Biochemist: The site on YbeY, a metal-dependent hydrolase from Aliihoeflea aestuarii, mixes proline and tryptophan with acidic side chains. How can a nanobody cover the greasy parts while satisfying the polar ones?

The target is: MPTDGAENLNIDIAWQGTPWPDPATAEATALGAARTALAAAQGPVAARARRSGAELSLVMANNAFVRGLNCNWRGQDKATNVLSFPAMDEIPAKGVPVMLGDVVVAREILIAEARAQNKPFHHHLAHLVCHGTLHLLQYDHLTDNDAKAMESLETTILAEMGIPDPHAPVRTP

The starting nanobody, numbered sequentially like the target, is: QVQLVESGGGLVQAGGSLRLSCAASGFDFGSAAFYWYRQAPGKEREWVAAIDVADGDTEYADSVKGRFTISRDNAKNTVYLQMNSLKPEDTAVYYCYVTYNRSYWGQGTQVTVSA

The predicted pose of the binder on its target:
């Protein structure tokens, strides 16, 4: 059976900067990661999103686009692997879909990080989208305890997708 | 409305050649990335080739490198897949796929390579 409420996540995918490796698989992977993250997440935003529906914008972007966003919104002129932009400060009334916000993924950094970590591209993409979606669901990693809780949840979400633990110690030869 | 229309499929003997076309309309062709995918009977759809229309940069799946060439004609808003040295394993429905602001699939064209 599908997970209740996670199918109510309407995801609008936008593309910036091209090309992507195997973009159809990338799209399916990103959609699955966002939906699985919503299904597993705890807290009032996730609970409302599952009951009333939710909307999320996912931008499949490049370093130039992400660098521009960092400069304009955060005062930094550099690319980063994933950005999350929450759309709402408060949970809306019952029956009103939750506007989660935007998750923006940088292609070049994603490829470089996946290679450096010896991971399949699409496994790393799933992790970044999962991470970004959890931020929109009010998870953070500002303290060690929060970081451990978020990482544990990420590991669980990715395992449901058949993806190895992204936080496992790297094997050194 | 975004439209992608594939053509050029057919039956060919092993070792032969075909050229597929993907005529595009309804969006800014020059800003898009185009891809060819294929799906053999009973198999998952797989990526074959990609082109960045703006600069002509291309990429290929290992299984087709050296045999297939993706290209574009900006004046005709069309992307091509030249397929040479065809093998029975290349038998599939070939799909045009584009990313611009969203992603779009064409309807597919059948390529059959006989031994």
């Amino acid at each position: 059976m599908p997970t209740d409420g996670a199918e109510n996540l309407n995801i609008d995918i936008a593309w910036q900067g091209t090309p992507w490796p195997d973009p159809a698989t990338a799209e399916a992977t990103a959609l699955g990661a966002a939906r699985t993250a919503l299904a597993a997440a705890q807290g009032p935003v996730a609970a409302r999103a599952r009951r009333s529906g939710a909307e999320l914008s996912l931008v499949m972007a490049n370093n130039a686009f992400v660098r521009g966003l960092n400069c304009n919104w955060r005062g930094q002129d550099k690319a980063t692997n994933v950005l999350s932009f929450p759309a709402m400060d408060e949970i809306p009334a019952k029956g009103v879909p939750v506007m989660l916000g935007d998750v923006v993924v940088a292609r070049e950094i994603l490829i470089a990080e996946a290679r450096a970590q010896n991971k399949p591209f699409h496994h790393h993409l799933a992790h970044l989208v999962c991470h970004g979606t959890l931020h929109l669901l009010q998870y953070d990693h500002l303290t060690d305890n929060d970081a451990k809780a978020m990482e544990s949840l990420e590991t669980t979400i990715l395992a449901e997708m058949g993806i190895p633990d992204p936080h496992a110690p790297v094997r050194t030869p | 409305q975004v439209q992608l229309v594939e053509s050029g499929g057919g039956l060919v003997q092993a070792g032969g050649s075909l050229r597929l076309s993907c005529a595009a309309s309804g969006f800014d062709f020059g800003s898009a990335a185009f891809y060819w995918y294929r799906q053999a009977p009973g198999k998952e759809r797989e990526w074959v080739a990609a082109i960045d229309v703006a600069d002509g940069d291309t990429e290929y799946a290992d299984s087709v490198k050296g045999r297939f060439t993706i290209s574009r004609d900006n004046a005709k808003n069309t992307v091509y897949l030249q397929m040479n040295s065809l093998k029975p394993e290349d038998t599939a429905v070939y799909y045009c796929y584009v990313t611009y602001n969203r992603s779009y699939w064409g309807q597919g064209t059948q390529v059959t390579v006989s031994a």

Structural biologist: All structures and binding effects here come from computation, not measurement. Initially, the binder's CDR1 and CDR2 meet target Pro19, its framework meets Asp22, Pro23 and Ala24, and CDR3 reaches Trp15, Pro23, Ala24 and Glu27. Each trial mutates the best design so far, the parent sequence.

Biochemist: Does A33V with Y35L, in CDR1, favour predicted binding or disfavour it?

Structural biologist: Strongly disfavours it. In the parent sequence both residues touch target Pro19, and Tyr35 also contacts Pro23 and hydrogen-bonds to the Trp20 backbone. Leucine cannot make that bond, and valine may crowd Pro19. No reliable pose emerges, so these are inferences.

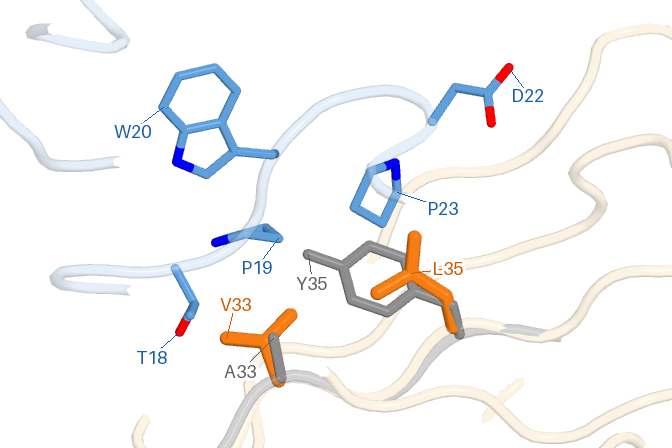
A33V and Y35L overlaid on the parent pose near target Pro19, Trp20 and Pro23, with old side chains gray, new ones orange and target residues blue. In every panel, a dashed line is a polar contact in that particular model; the text goes by what most predictions agree on, which may be fewer bonds.

Biochemist: Is the predicted effect of D52V, Y97P and Y100W positive, negative or null?

Structural biologist: Very negative, leaving the pose uncertain. Binder Asp52, in CDR2, rests on target Pro19, while Tyr100, in CDR3, grazes Trp15. Binder Tyr97 covers target Pro23 and Ala24 and hydrogen-bonds to Glu27; proline there probably sacrifices packing and distorts the backbone.

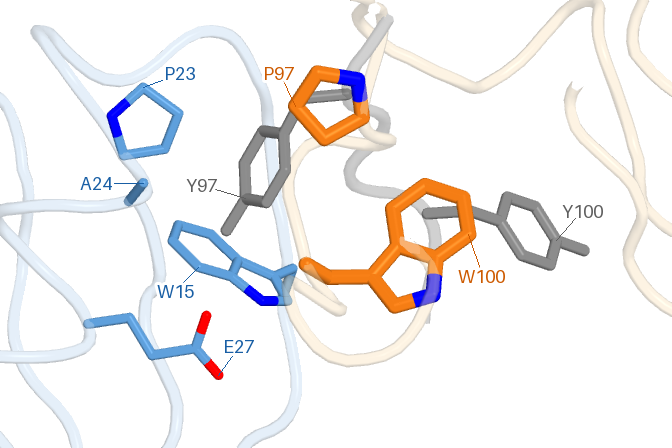
Y97P and Y100W overlaid on the parent pose near target Trp15, Pro23, Ala24 and Glu27.

Biochemist: Does Y97T with Y100F enhance computed affinity?

Structural biologist: No, it is greatly diminished, with no dependable pose. Y100F merely removes a hydroxyl from a peripheral residue, so I suspect Thr97, too short to replace the ring against target Pro23 and Ala24.

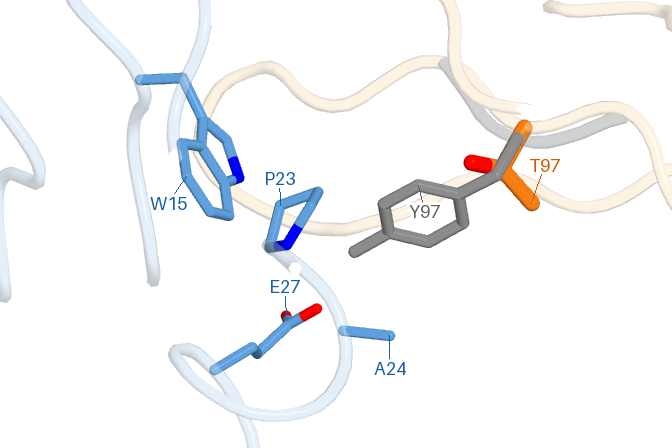
Y97T overlaid on the parent pose near target Pro23, Ala24 and Glu27.

Biochemist: Does the D52E, R102N, S103D variant gain or lose predicted affinity?

Structural biologist: It loses heavily, and its placement is unresolved. Binder Ser103, in CDR3, hydrogen-bonds to target Glu27, which aspartate would probably repel. The variant also lengthens the side chain against target Pro19 and loses Arg102's positive charge beside target Ile13 and Trp15.

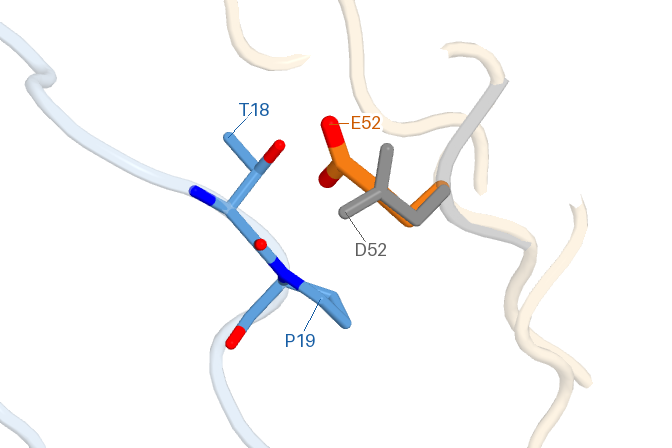
D52E overlaid on the parent pose near target Thr18 and Pro19.

Biochemist: Is the A50S, N101G variant a poorer binder in the model?

Structural biologist: No, a better one, and it becomes the parent sequence. Binder Asn101 only brushes target Ile13, Ala14 and Trp15, whereas Gly101 forms a backbone-to-backbone hydrogen bond with Trp15. Ser50, in CDR2, adds a faint touch on target Pro19. Glycine may let CDR3 settle closer, though neither mutation is tested alone.

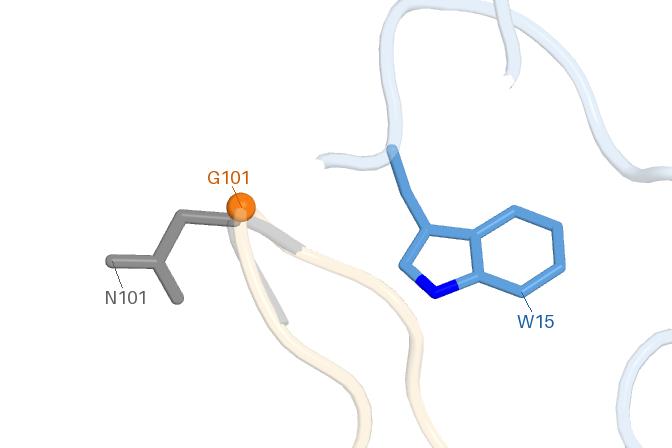
N101G beside target Trp15.

Biochemist: Consider Y35I with S103Y. Does it raise, lower or preserve predicted binding?

Structural biologist: Lowers it sharply, with no trustworthy pose. Isoleucine cannot reproduce Tyr35's bond to the target's Trp20 backbone, and tyrosine may be too bulky where serine meets target Glu27.

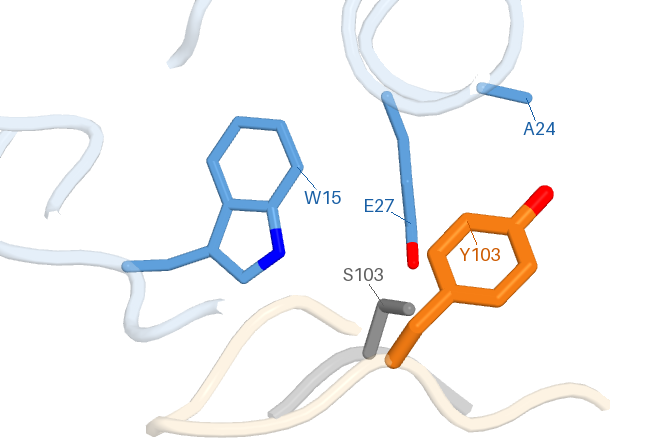
S103Y overlaid on the parent pose near target Trp15, Ala24 and Glu27.

Biochemist: Do the predictions favour Y35V with Y97S?

Structural biologist: They strongly disfavour it and settle on no pose. Two rings that flank target Pro23 disappear, along with their hydrogen bonds. Aromatic faces pack well against proline, and these small replacements probably leave a gap.

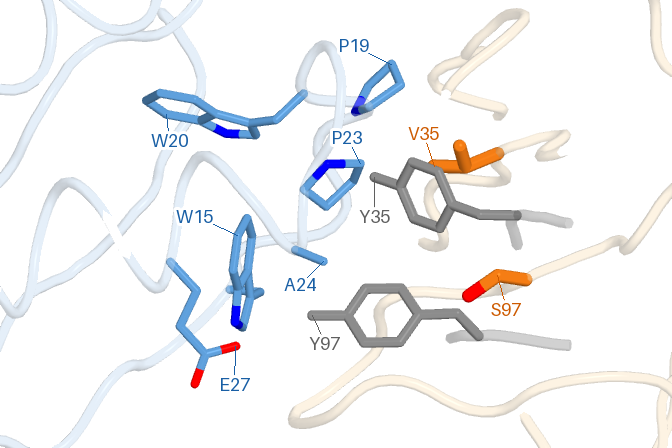
Y35V and Y97S near target Pro19, Trp20, Pro23 and Glu27.

Biochemist: What is the computed effect of Y97N, T99S and S103L?

Structural biologist: Strongly negative, without a credible pose. Three CDR3 contacts are at stake: binder Tyr97 on target Pro23 and Ala24, Thr99 on Trp15, and Ser103 with Glu27. Removing a ring, a methyl and a hydroxyl could each contribute.

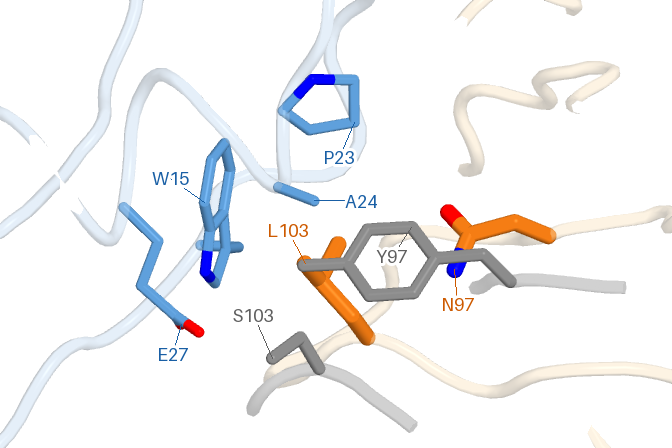
Y97N and S103L near target Trp15, Pro23, Ala24 and Glu27.

Biochemist: Do I51D, G101Q and R102K enhance predicted affinity?

Structural biologist: No, it falls steeply, and no pose is convincing. Binder Ile51 hardly reaches target Pro19, but this position usually faces the nanobody core, where charge is costly. Changing Gly101 and Arg102 might also disturb CDR3 beside target Trp15.

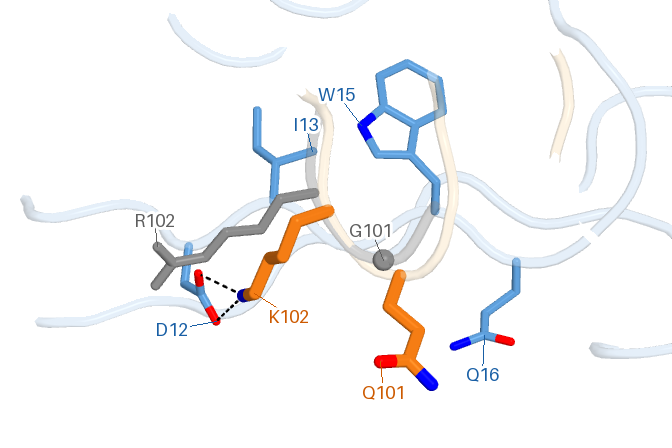
G101Q and R102K near target Asp12, Ile13, Trp15 and Gln16.

Biochemist: With I51V, G101Y and R102A, is modelled affinity gained or lost?

Structural biologist: Much is lost, along with any clear pose. Valine is a mild substitution. Tyrosine might crowd the backbone pairing with target Trp15, while alanine removes a positive charge near target Asp12.

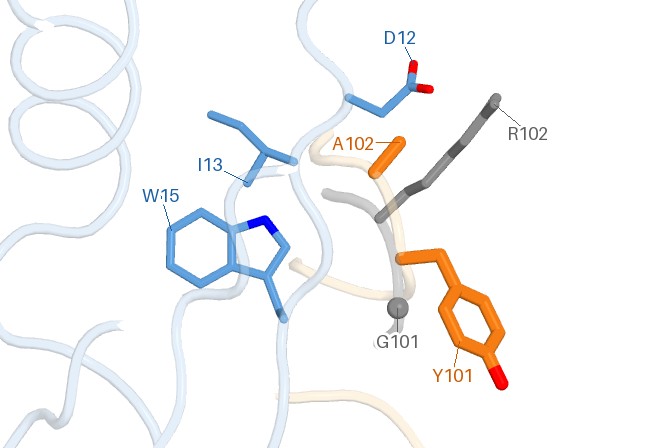
G101Y and R102A near target Asp12, Ile13 and Trp15.

Biochemist: Is the Y97E, R102E variant predicted to bind more poorly?

Structural biologist: Yes, far more poorly, with no reliable placement. It loses the ring on target Pro23 and Ala24, and would bring carboxylates near target Glu27 and Asp12, plausibly causing repulsion.

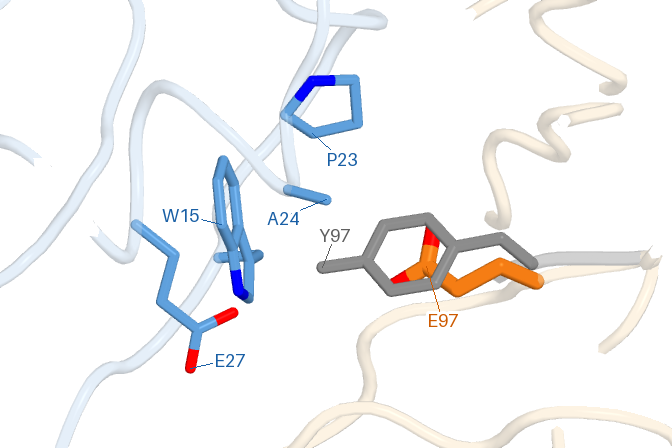
Y97E overlaid on the parent pose near target Pro23, Ala24 and Glu27.

Biochemist: Consider T99D with G101H. What happens to computed binding?

Structural biologist: It drops sharply, and the pose becomes doubtful. Both binder positions meet target Trp15. Aspartate is a poor substitute for threonine against an indole ring, and histidine might disturb the backbone bond.

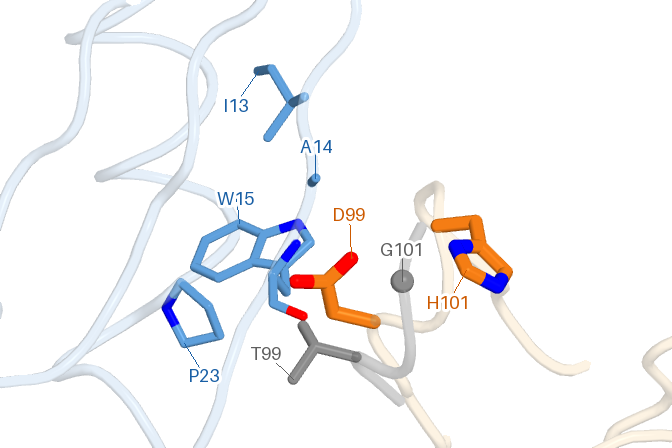
T99D and G101H overlaid on the parent pose near target Ile13, Ala14 and Trp15.

Biochemist: Does D28T with D55S favour predicted binding?

Structural biologist: It does, and both mutations join the parent sequence. These CDR1 and CDR2 positions make no lasting target contact before or after, so contacts cannot explain it. Shedding two negative charges may suit an acidic site.

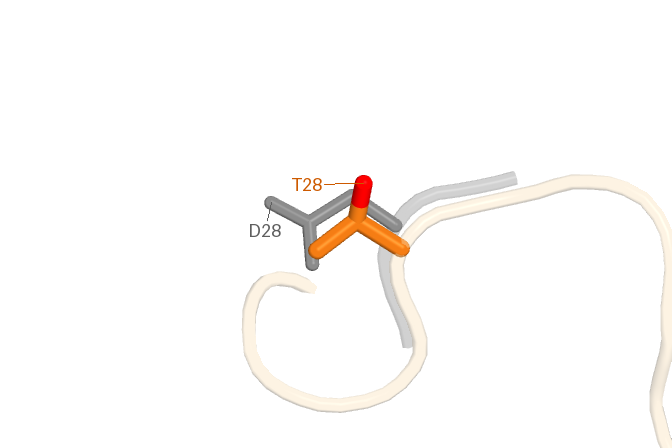
D28T, with no target residue close enough to draw.

Biochemist: Is the modelled effect of S31E with A54G positive, negative or null?

Structural biologist: Strongly negative. Neither position holds a steady target contact in either design, so the cause is unclear. Glycine might loosen CDR2, or the charge added to CDR1 might matter.

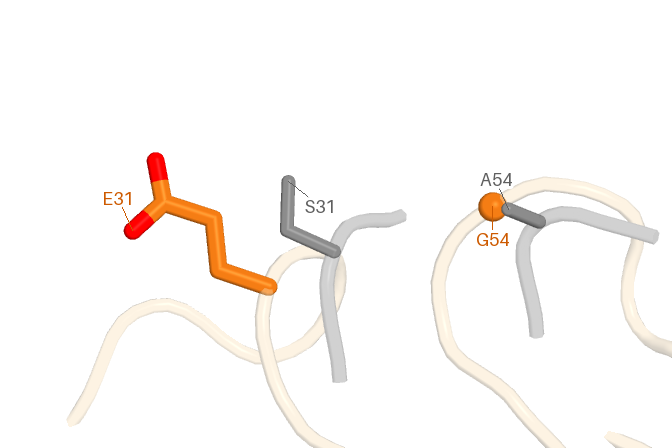
S31E and A54G, with no target residue close enough to draw.

Biochemist: Do S31E, E59D and Y97F enhance predicted affinity?

Structural biologist: Yes, and all three are carried forward. Binder Phe97 still packs against target Pro23 and Ala24 without the hydrogen bond to Glu27, suggesting the ring matters more than the hydroxyl. Glu31 and CDR2's Asp59, like their predecessors, make no steady contact, and no single mutation can be credited. S31E is tolerated here, which casts suspicion on A54G in the previous trial.

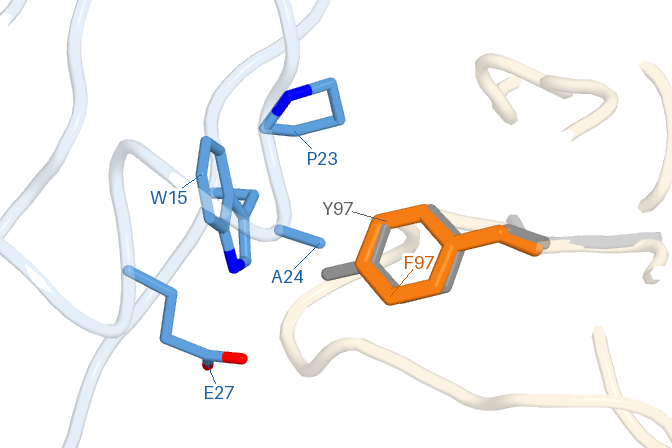
Y97F near target Pro23, Ala24 and Glu27.

Biochemist: Does G101L with S103A gain or lose computed affinity?

Structural biologist: It loses affinity, so the parent sequence stays. Binder Leu101 keeps the backbone bond to target Trp15, which therefore does not require glycine. Ala103 packs against Trp15 but gives up the hydrogen bond to target Glu27, possibly a poor trade.

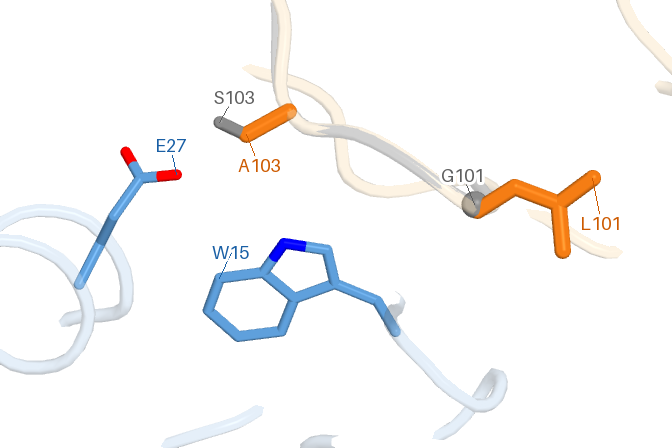
G101L and S103A near target Trp15 and Glu27.

Biochemist: Which design is best overall?

Structural biologist: The one carrying D28T, S31E, A50S, D55S, E59D, Y97F and N101G. It is predicted to bind far better than the start, with moderate confidence in its interface.

Its sequence is: QVQLVESGGGLVQAGGSLRLSCAASGFTFGEAAFYWYRQAPGKEREWVASIDVASGDTDYADSVKGRFTISRDNAKNTVYLQMNSLKPEDTAVYYCFVTYGRSYWGQGTQVTVSA

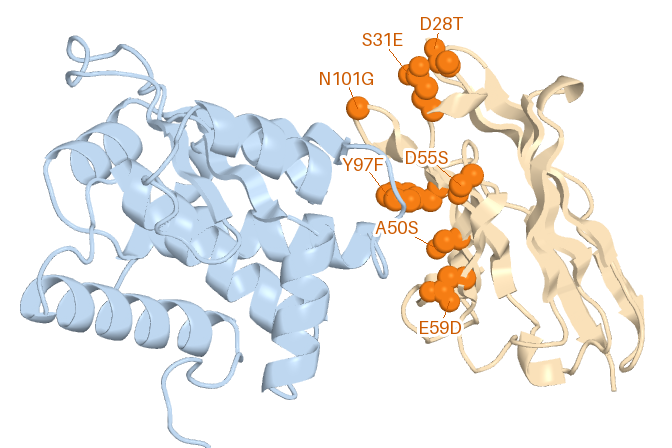
The final complex, with the target pale blue, the binder pale orange and mutated side chains as orange spheres.

Biochemist: What does this target want from a binder?

Structural biologist: The predictions favour aromatic rings around its prolines: binder Tyr35 against Pro19 and Pro23, bonded to the Trp20 backbone, and Phe97 against Pro23 and Ala24. In the framework, never varied here, binder Tyr37 hydrogen-bonds to target Asp22 and the Ala24 backbone, while Trp47 and Trp105 pack against Asp22 and Ala24, respectively. Binder Ala33 and Asp52 help cover target Pro19.

In CDR3 they favour compact residues: binder Thr99 and Gly101 at target Trp15, and Ser103 offering a hydroxyl to Glu27. They argue against losing the rings at 35 or 97, adding bulk at 101 or 103, and placing acids in CDR3. Every trial combines mutations, so each preference remains an inference.